# Designing a minibinder for an Rsd/AlgQ anti-sigma factor

A tyrosine lies amid leucine, valine, methionine and alanine side chains on the helical surface of the target, an Rsd/AlgQ family anti-sigma factor from a Gammaproteobacteria bacterium. A 69-residue minibinder lays its first helix across this patch, with a loop and a second helix alongside.

Target sequence: MSESQIHTIKEIAKRISSEDDRRNKLAHTIDELLGERQEVLVAYVELAALESGNAPLDEVLTKLKRFNQRLVDYAALGHFEIYQRIMDGKERRESIKAIASEIYPVISRTTDYFVEFNDKYEGADGRDSITPLSEDLSLIGESMASRIEKEDKLLREMSDQVLLHKGN

Starting binder: MTEEQKKKKLRLFLISLELYLVSFKFGKPNMDPIIRAYRQFRIDFPDDPDDPGVQEAERLFDELMELRQ

This is the structural model for those sequences.
Amino acid sequence: MSESQIHTIKEIAKRISSEDDRRNKLAHTIDELLGERQEVLVAYVELAALESGNAPLDEVLTKLKRFNQRLVDYAALGHFEIYQRIMDGKERRESIKAIASEIYPVISRTTDYFVEFNDKYEGADGRDSITPLSEDLSLIGESMASRIEKEDKLLREMSDQVLLHKGN
Amino acid sequence: MTEEQKKKKLRLFLISLELYLVSFKFGKPNMDPIIRAYRQFRIDFPDDPDDPGVQEAERLFDELMELRQ
Repeated sequence: MSESQIHTIKEIAKRISSEDDRRNKLAHTIDELLGERQEVLVAYVELAALESGNAPLDEVLTKLKRFNQRLVDYAALGHFEIYQRIMDGKERRESIKAIASEIYPVISRTTDYFVEFNDKYEGADGRDSITPLSEDLSLIGESMASRIEKEDKLLREMSDQVLLHKGN
Repeated sequence: MTEEQKKKKLRLFLISLELYLVSFKFGKPNMDPIIRAYRQFRIDFPDDPDDPGVQEAERLFDELMELRQ
């Protein structure tokens, strides 16, 4: 461990109560979620653009594999590292819990749909295996938009509270 | 390209634009993929000003470019 890393760890230990540690951890996970969101967005657009063209099958399958991986990573990070933690009582702020409870059915349902899409296309290896892809991309894209809108309600509330935090 | 294929292409591009627009709230995404998709859209739908879906795609792309600035 470098001298710089040791100094950073010591500063964190001196400043952080266990409640501050939980908030910092959640904030880092939110940053990771937003990063994964950007990656799945890029993968979706690149795959959708190829789907309707004359692109070689190998290129379509490569983009589909990338999209599947990004989709699962995005869903899992949000579901297990943010929403389930809030629902398990790791979050004490009532406004955050209320919003999380409100949106959680959509988060859970869209997670199921993302997993179903991944299961359907995980083994795709030929033109026949991607015949329904155009319609499935339309449906998954609409599901992603709905999920993003619900997630942003939570993220906005969490961001506002960080700016207004008084030490509670 | 068949009319069914054209409808599918347009629908996917519209969804791609909407995804970019909803994602802009928390940061500027990498614009290269959506700009490349727009160029392909212009190739696939040359000058069909009466198609409501084509008109909507142009409107959404303009909105997205305004947000980039």

All structures and binding effects here are model predictions, and experiments might disagree. Each variant carries replacements in the binder and is compared with the incumbent, the best design so far.

## 1. S16K and P33F

Which binds more strongly, this variant or the incumbent? The incumbent, by a wide predicted margin. Binder S16 in helix 1 grazes target Y44, V45 and A48, while P33 in helix 2 rests on V42 and V45. With both enlarged, no reliable pose emerges. Crowding is plausible, but neither replacement can be singled out.

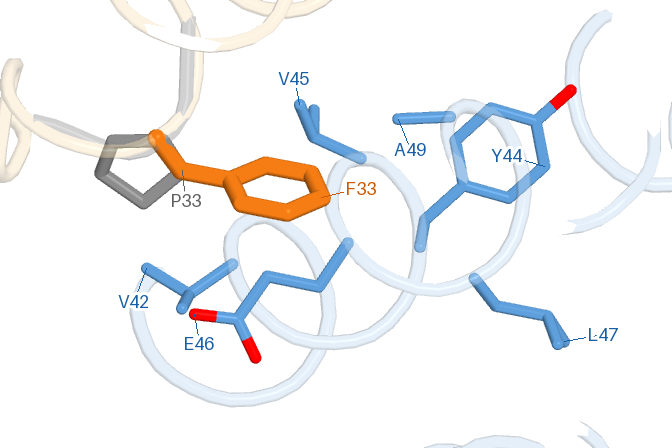
P33F laid onto the earlier pose near target V42, V45 and E46, with the old side chain gray, the new one orange and target residues blue. The close-ups each come from a single predicted structure, whose polar contacts are dashed; only those that persist from model to model count as bonds in the text.

## 2. L19F

After L19F, does the binder hold on more or less avidly? Much less, the prediction says. Binder L19 in helix 1 sits against target L41, Y44, M144 and A145. Phenylalanine trades A145 for I148, and binder K25 leaves target D152. The rigid ring may fit this hydrophobic patch poorly.

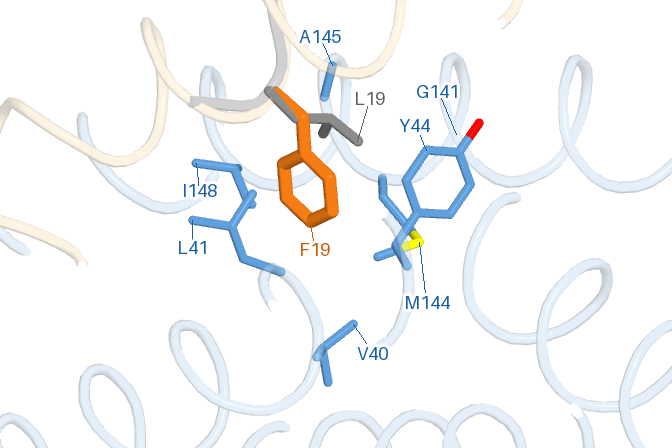
L19F among target L41, Y44, M144, A145 and I148.

## 3. K9V

How does K9V change binding? It is predicted to erode it severely. Binder K9 in helix 1 leans on target S52 and hydrogen-bonds to its backbone. Valine's short, branched side chain cannot make that bond, and the variant has no dependable pose to confirm a cause.

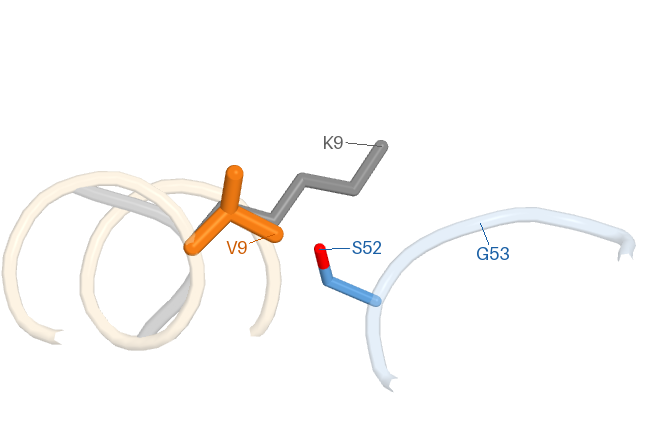
K9V laid onto the earlier pose beside target S52 and G53.

## 4. K8H

Does K8H raise, lower or preserve binding? It lowers predicted binding. Binder K8 in helix 1 only brushes target S134, and histidine brushes S134 and E135. These faint contacts explain little, though losing a positive charge near a glutamate could matter.

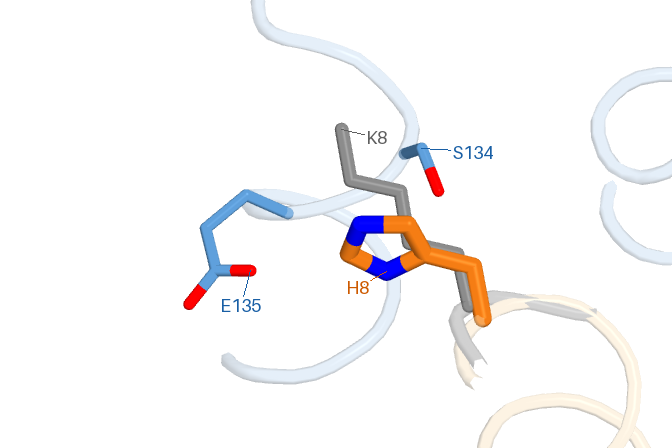
K8H near target S134 and E135.

## 5. L19Q

Is binding preserved with L19Q? No, it falls sharply in the model. Glutamine puts a polar amide where binder L19 meets target L41, Y44, M144 and A145, and no convincing pose results. That amide may find no hydrogen-bond partners within comfortable reach.

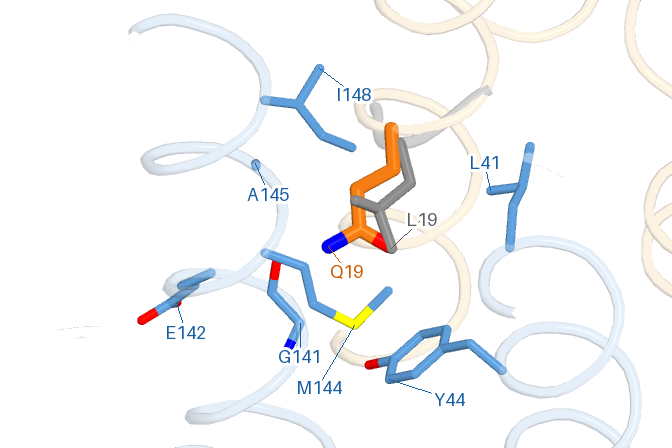
L19Q laid onto the earlier pose among target L41, Y44, M144 and A145.

## 6. I15K

How does I15K rank against the incumbent? Far below it in predicted binding. Binder I15 in helix 1 contacts target Y44, S138, G141 and E142. Lysine loses S138 and forms a salt bridge with E142, while binder R11 loses its own bridge to that glutamate and K25 leaves target D152. The new charge seems merely to displace an existing pairing, at the cost of isoleucine's nonpolar fit.

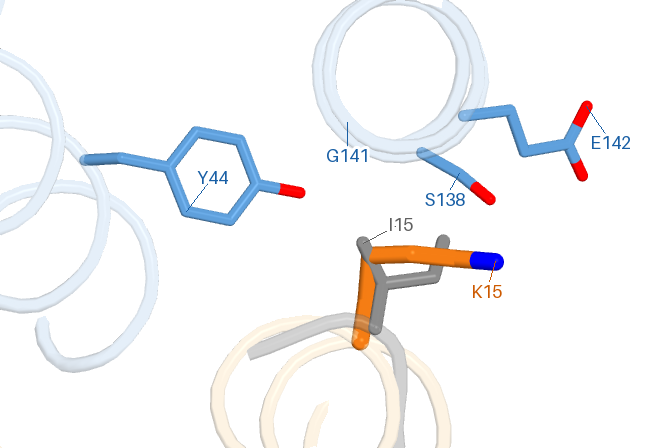
I15K beside target Y44, S138, G141 and E142.

## 7. K9G

Is the binder more or less avid after K9G? Apparently neither: predicted binding is about level, and the incumbent stays. Glycine gives up the hydrogen bond to target S52, but binder Q5 gains one to target N54 and R11 gains one to S138, perhaps compensating. Losing the lysine's bond therefore cannot alone explain the valine result. Binder K25 also leaves target D152 here, without evident cost.

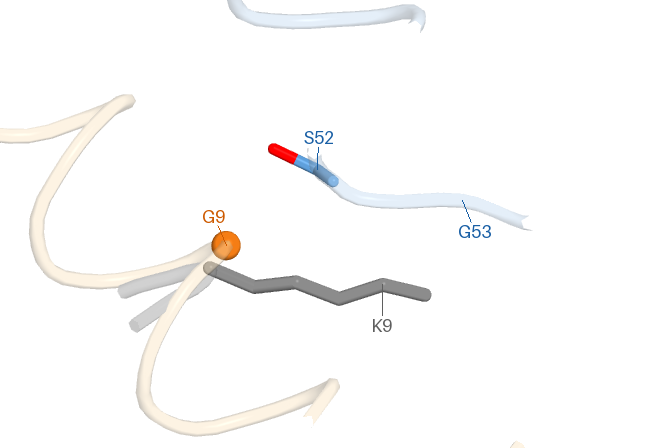
K9G beside target S52 and G53.

## 8. D44N

What does D44N do to binding? It gives a large predicted boost, and the variant becomes the incumbent. Binder D44 in helix 2 has no lasting target contact, whereas asparagine hydrogen-bonds to the backbone of target S52. Its amide can donate a hydrogen bond, which a charged aspartate cannot. Binder Q40 also settles against target S52 and G53, and S16 against V45, suggesting closer seating, although K25 leaves D152.

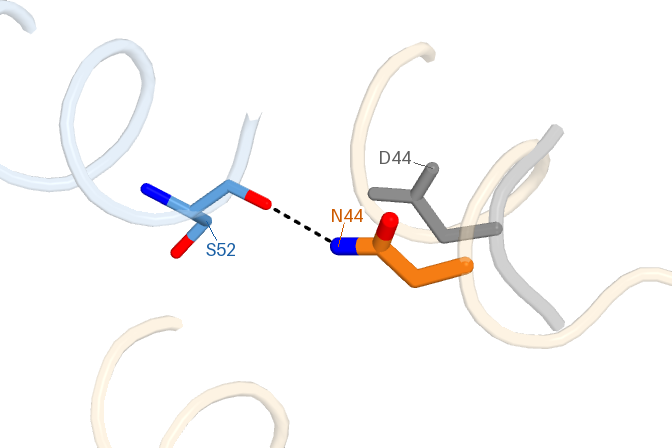
D44N beside target S52.

## 9. V22L

Does V22L raise, lower or preserve binding? It preserves it in the model, and the incumbent stays. Binder V22 in helix 1 touches target I148, and the longer leucine also reaches A145 and E149. Binder E18 now lies near the like-charged E149, which may offset the added packing.

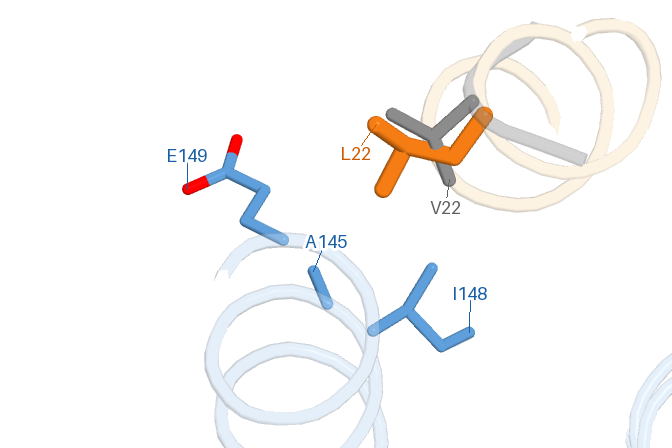
V22L against target A145, I148 and E149.

## 10. S23R and N30K

Does binding survive S23R with N30K? It is predicted to drop steeply. Binder S23 in helix 1 skims target L41, and N30 in the loop skims Q38. With two long, positive side chains there, the model finds no reliable pose. Bulk or repulsion from target R37 could contribute, but the replacements are not tested separately.

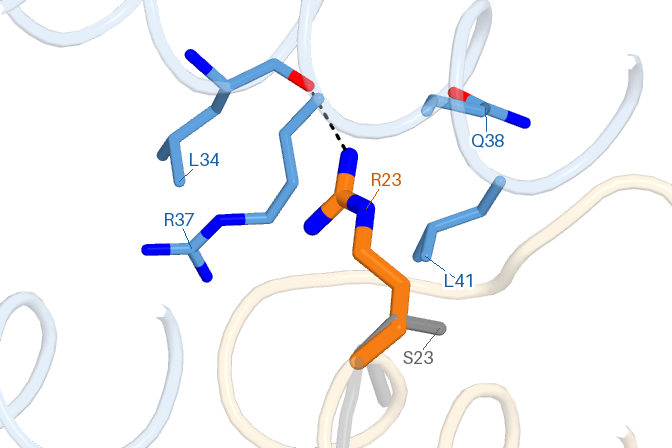
S23R near target L34, R37, Q38 and L41.

## 11. E18R and F26Y

Which is stronger, this variant or the incumbent? The incumbent is predicted to be far stronger. In helix 1, binder E18 rests on target A145, a contact arginine does not keep. Binder F26 lies against target L34, D152 and L155, and tyrosine, with its added hydroxyl, loses L155. Either loss could be responsible.

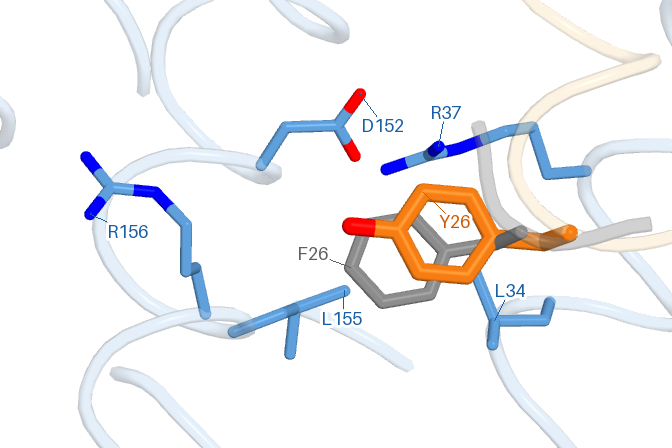
F26Y near target L34, D152 and L155.

## 12. N30P

After N30P, is binding more or less avid? More avid, by prediction, and this variant takes over as incumbent. Binder N30 hardly reaches target Q38, whereas proline nestles against Q38 and V42. Its nonpolar ring suits the valine and may also steady the binder's loop.

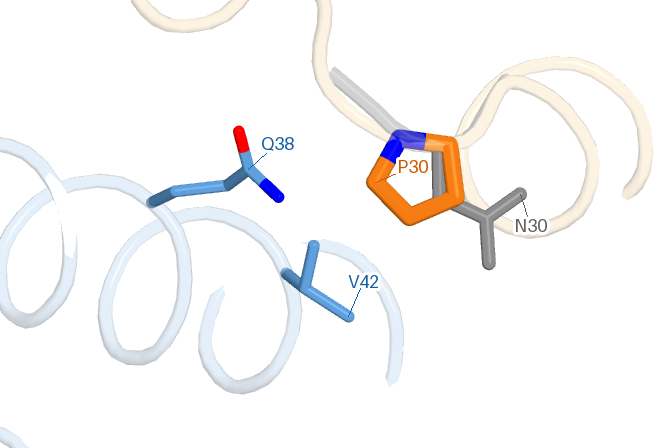
N30P against target Q38 and V42.

## 13. S16M

How does S16M alter binding? It erodes it, according to the model. Binder S16 rests on target V45, and methionine extends to Y44 and A48 as well. Binder P33 gains contact with V45, but L12 loses target S138. The larger side chain may nudge helix 1 out of place.

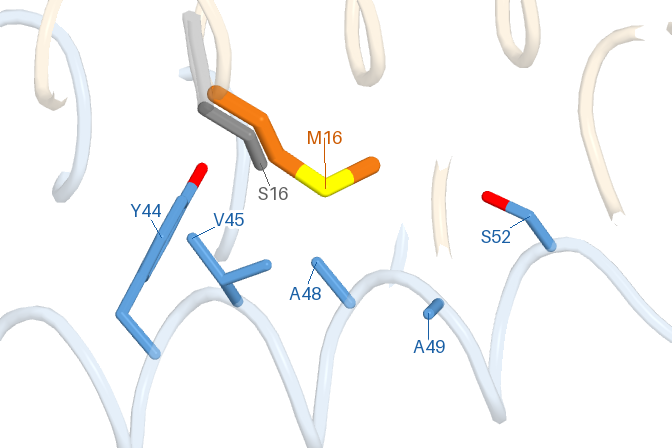
S16M beside target Y44, V45 and A48.

## 14. I34K

Does I34K raise, lower or preserve binding? It lowers predicted binding greatly. Binder I34 in helix 2 only grazes target V45, yet with lysine no trustworthy pose appears. So slight a contact hardly explains this, and isoleucine may instead support the binder's own fold.

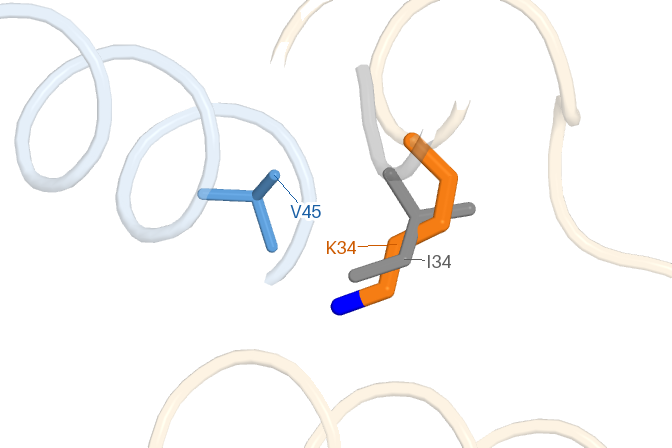
I34K near target V45.

## 15. L19F and A37V

Is binding preserved with L19F and A37V together? No, it is predicted to be much reduced. Binder F19 keeps leucine's partners and adds target G141. In helix 2, binder A37 skims target V45 and A49, while valine presses on A49. Elsewhere, binder R11, L12 and I15 lose target E135, S138 and E142, respectively. L19F fares badly alone, so valine need not be at fault.

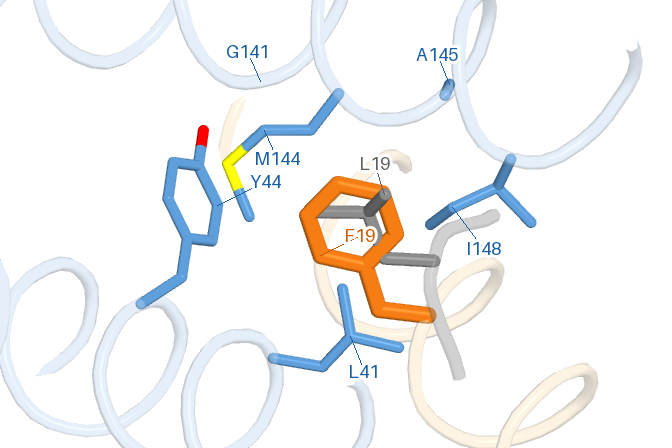
L19F among target L41, Y44, G141, M144 and A145.

## 16. A37L

Where does A37L rank against the incumbent? They look equivalent in predicted binding, so the incumbent stays. Leucine turns the binder's faint contacts here into packing on target V45, A48 and A49, and binder P33 and I34 also engage V45. However, binder R11 loses its salt bridge to target E135, L12 trades S138 for Y44, and I15 loses Y44. Gains along helix 2 may be cancelled along helix 1.

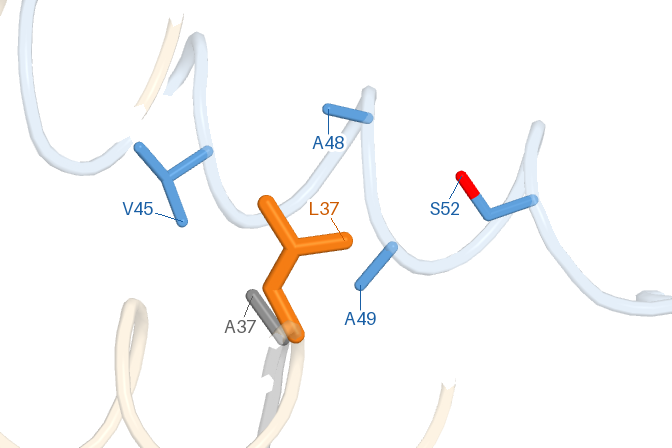
A37L against target V45, A48 and A49.

## 17. R11E and L19N

After R11E and L19N, is the binder more or less avid? Apparently neither: predicted binding barely moves, and the incumbent remains. Binder R11 in helix 1 forms salt bridges with target E135 and E142, while glutamate loses both and sits near the like-charged E142. Binder N19 loses target Y44 but keeps L41, M144 and A145, and hydrogen-bonds to the backbone of G141 and A145. The shorter amide may find partners that glutamine cannot, though the two replacements' effects remain entangled.

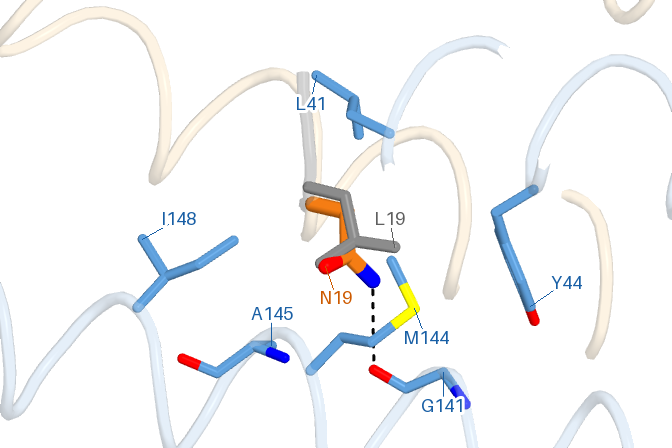
L19N among target L41, G141, M144 and A145.

## 18. I34T

What happens to binding with I34T? The model predicts a heavy loss. Threonine is branched like binder I34, but smaller and polar, and the faint contact with target V45 gives way to an unresolved pose. Together with the lysine result, this suggests that the binder needs nonpolar bulk here, perhaps for internal packing.

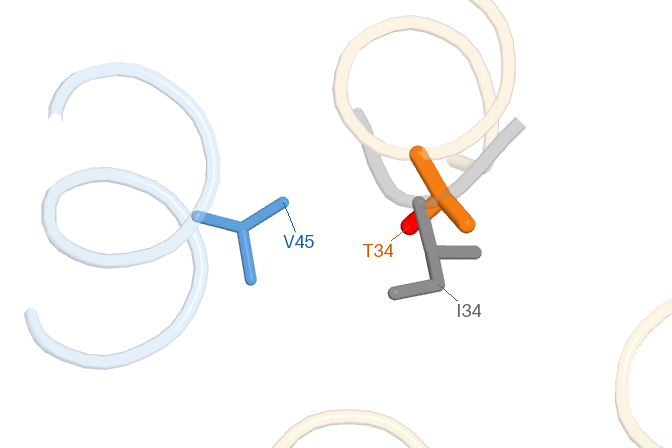
I34T near target V45.

## 19. G27S and P29L

Do G27S and P29L raise, lower or preserve binding? They raise predicted binding, and the variant becomes the incumbent. In the loop, binder G27 has no persistent target contact, while serine brushes target L34 and R37. Binder P29 only skims target Q38, while leucine lies against Q38 and L41. Added nonpolar contact is a plausible reason, but the credit belongs to the pair.

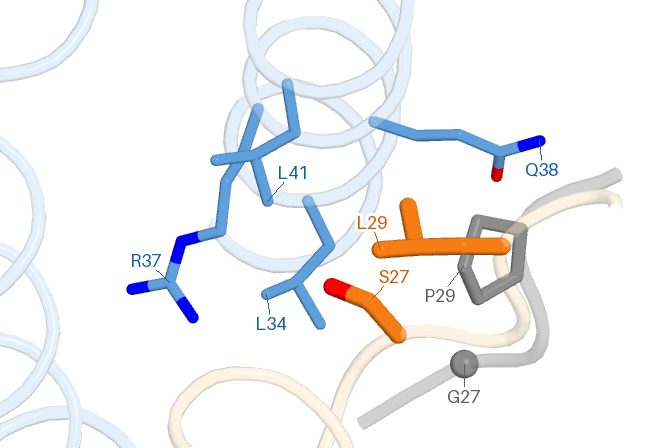
P29L and G27S near target L34, R37, Q38 and L41.

## What this target wants from a binder

The best design carries D44N, N30P, G27S and P29L. It has a confidently modelled interface and is predicted to bind far better than the start.

Final binder: MTEEQKKKKLRLFLISLELYLVSFKFSKLPMDPIIRAYRQFRINFPDDPDDPGVQEAERLFDELMELRQ

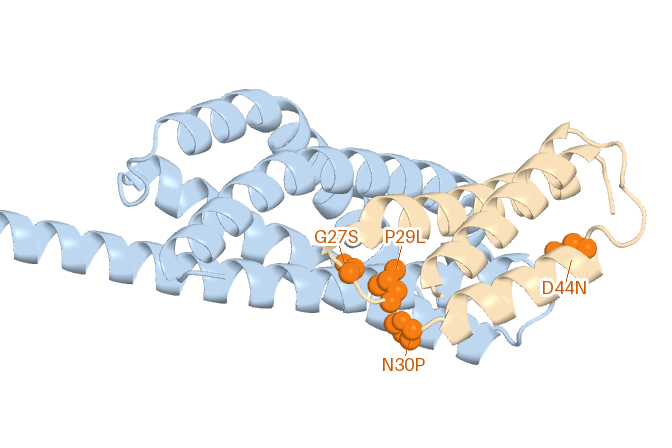
The whole final complex, with the target pale blue, the binder pale orange and side chains that differ from the start as orange spheres.

The predictions favor a closely fitted, mostly nonpolar face on helix 1. Binder L12, I15 and L19 cover the target's surface around Y44, from A48 and L137 to L41 and M144. Binder V22 meets target I148, and F26 reaches L34 and L155. Binder R11 pairs with target E135 and E142, although a variant with both R11E and L19N holds level without those bridges.

Around this core, the predictions favor a neutral amide at binder position 44 for the backbone of target S52, and proline at 30 against target Q38 and V42. Leucine at 29, together with serine at 27, extends the loop's coverage to target L41.

They disfavor phenylalanine or glutamine at binder position 19, lysine at 15, methionine at 16, valine at 9, histidine at 8, and lysine or threonine at 34. Leucine at 22 or 37 adds contacts without predicted benefit, so extra bulk seems useful only where it leaves the rest of the interface well seated.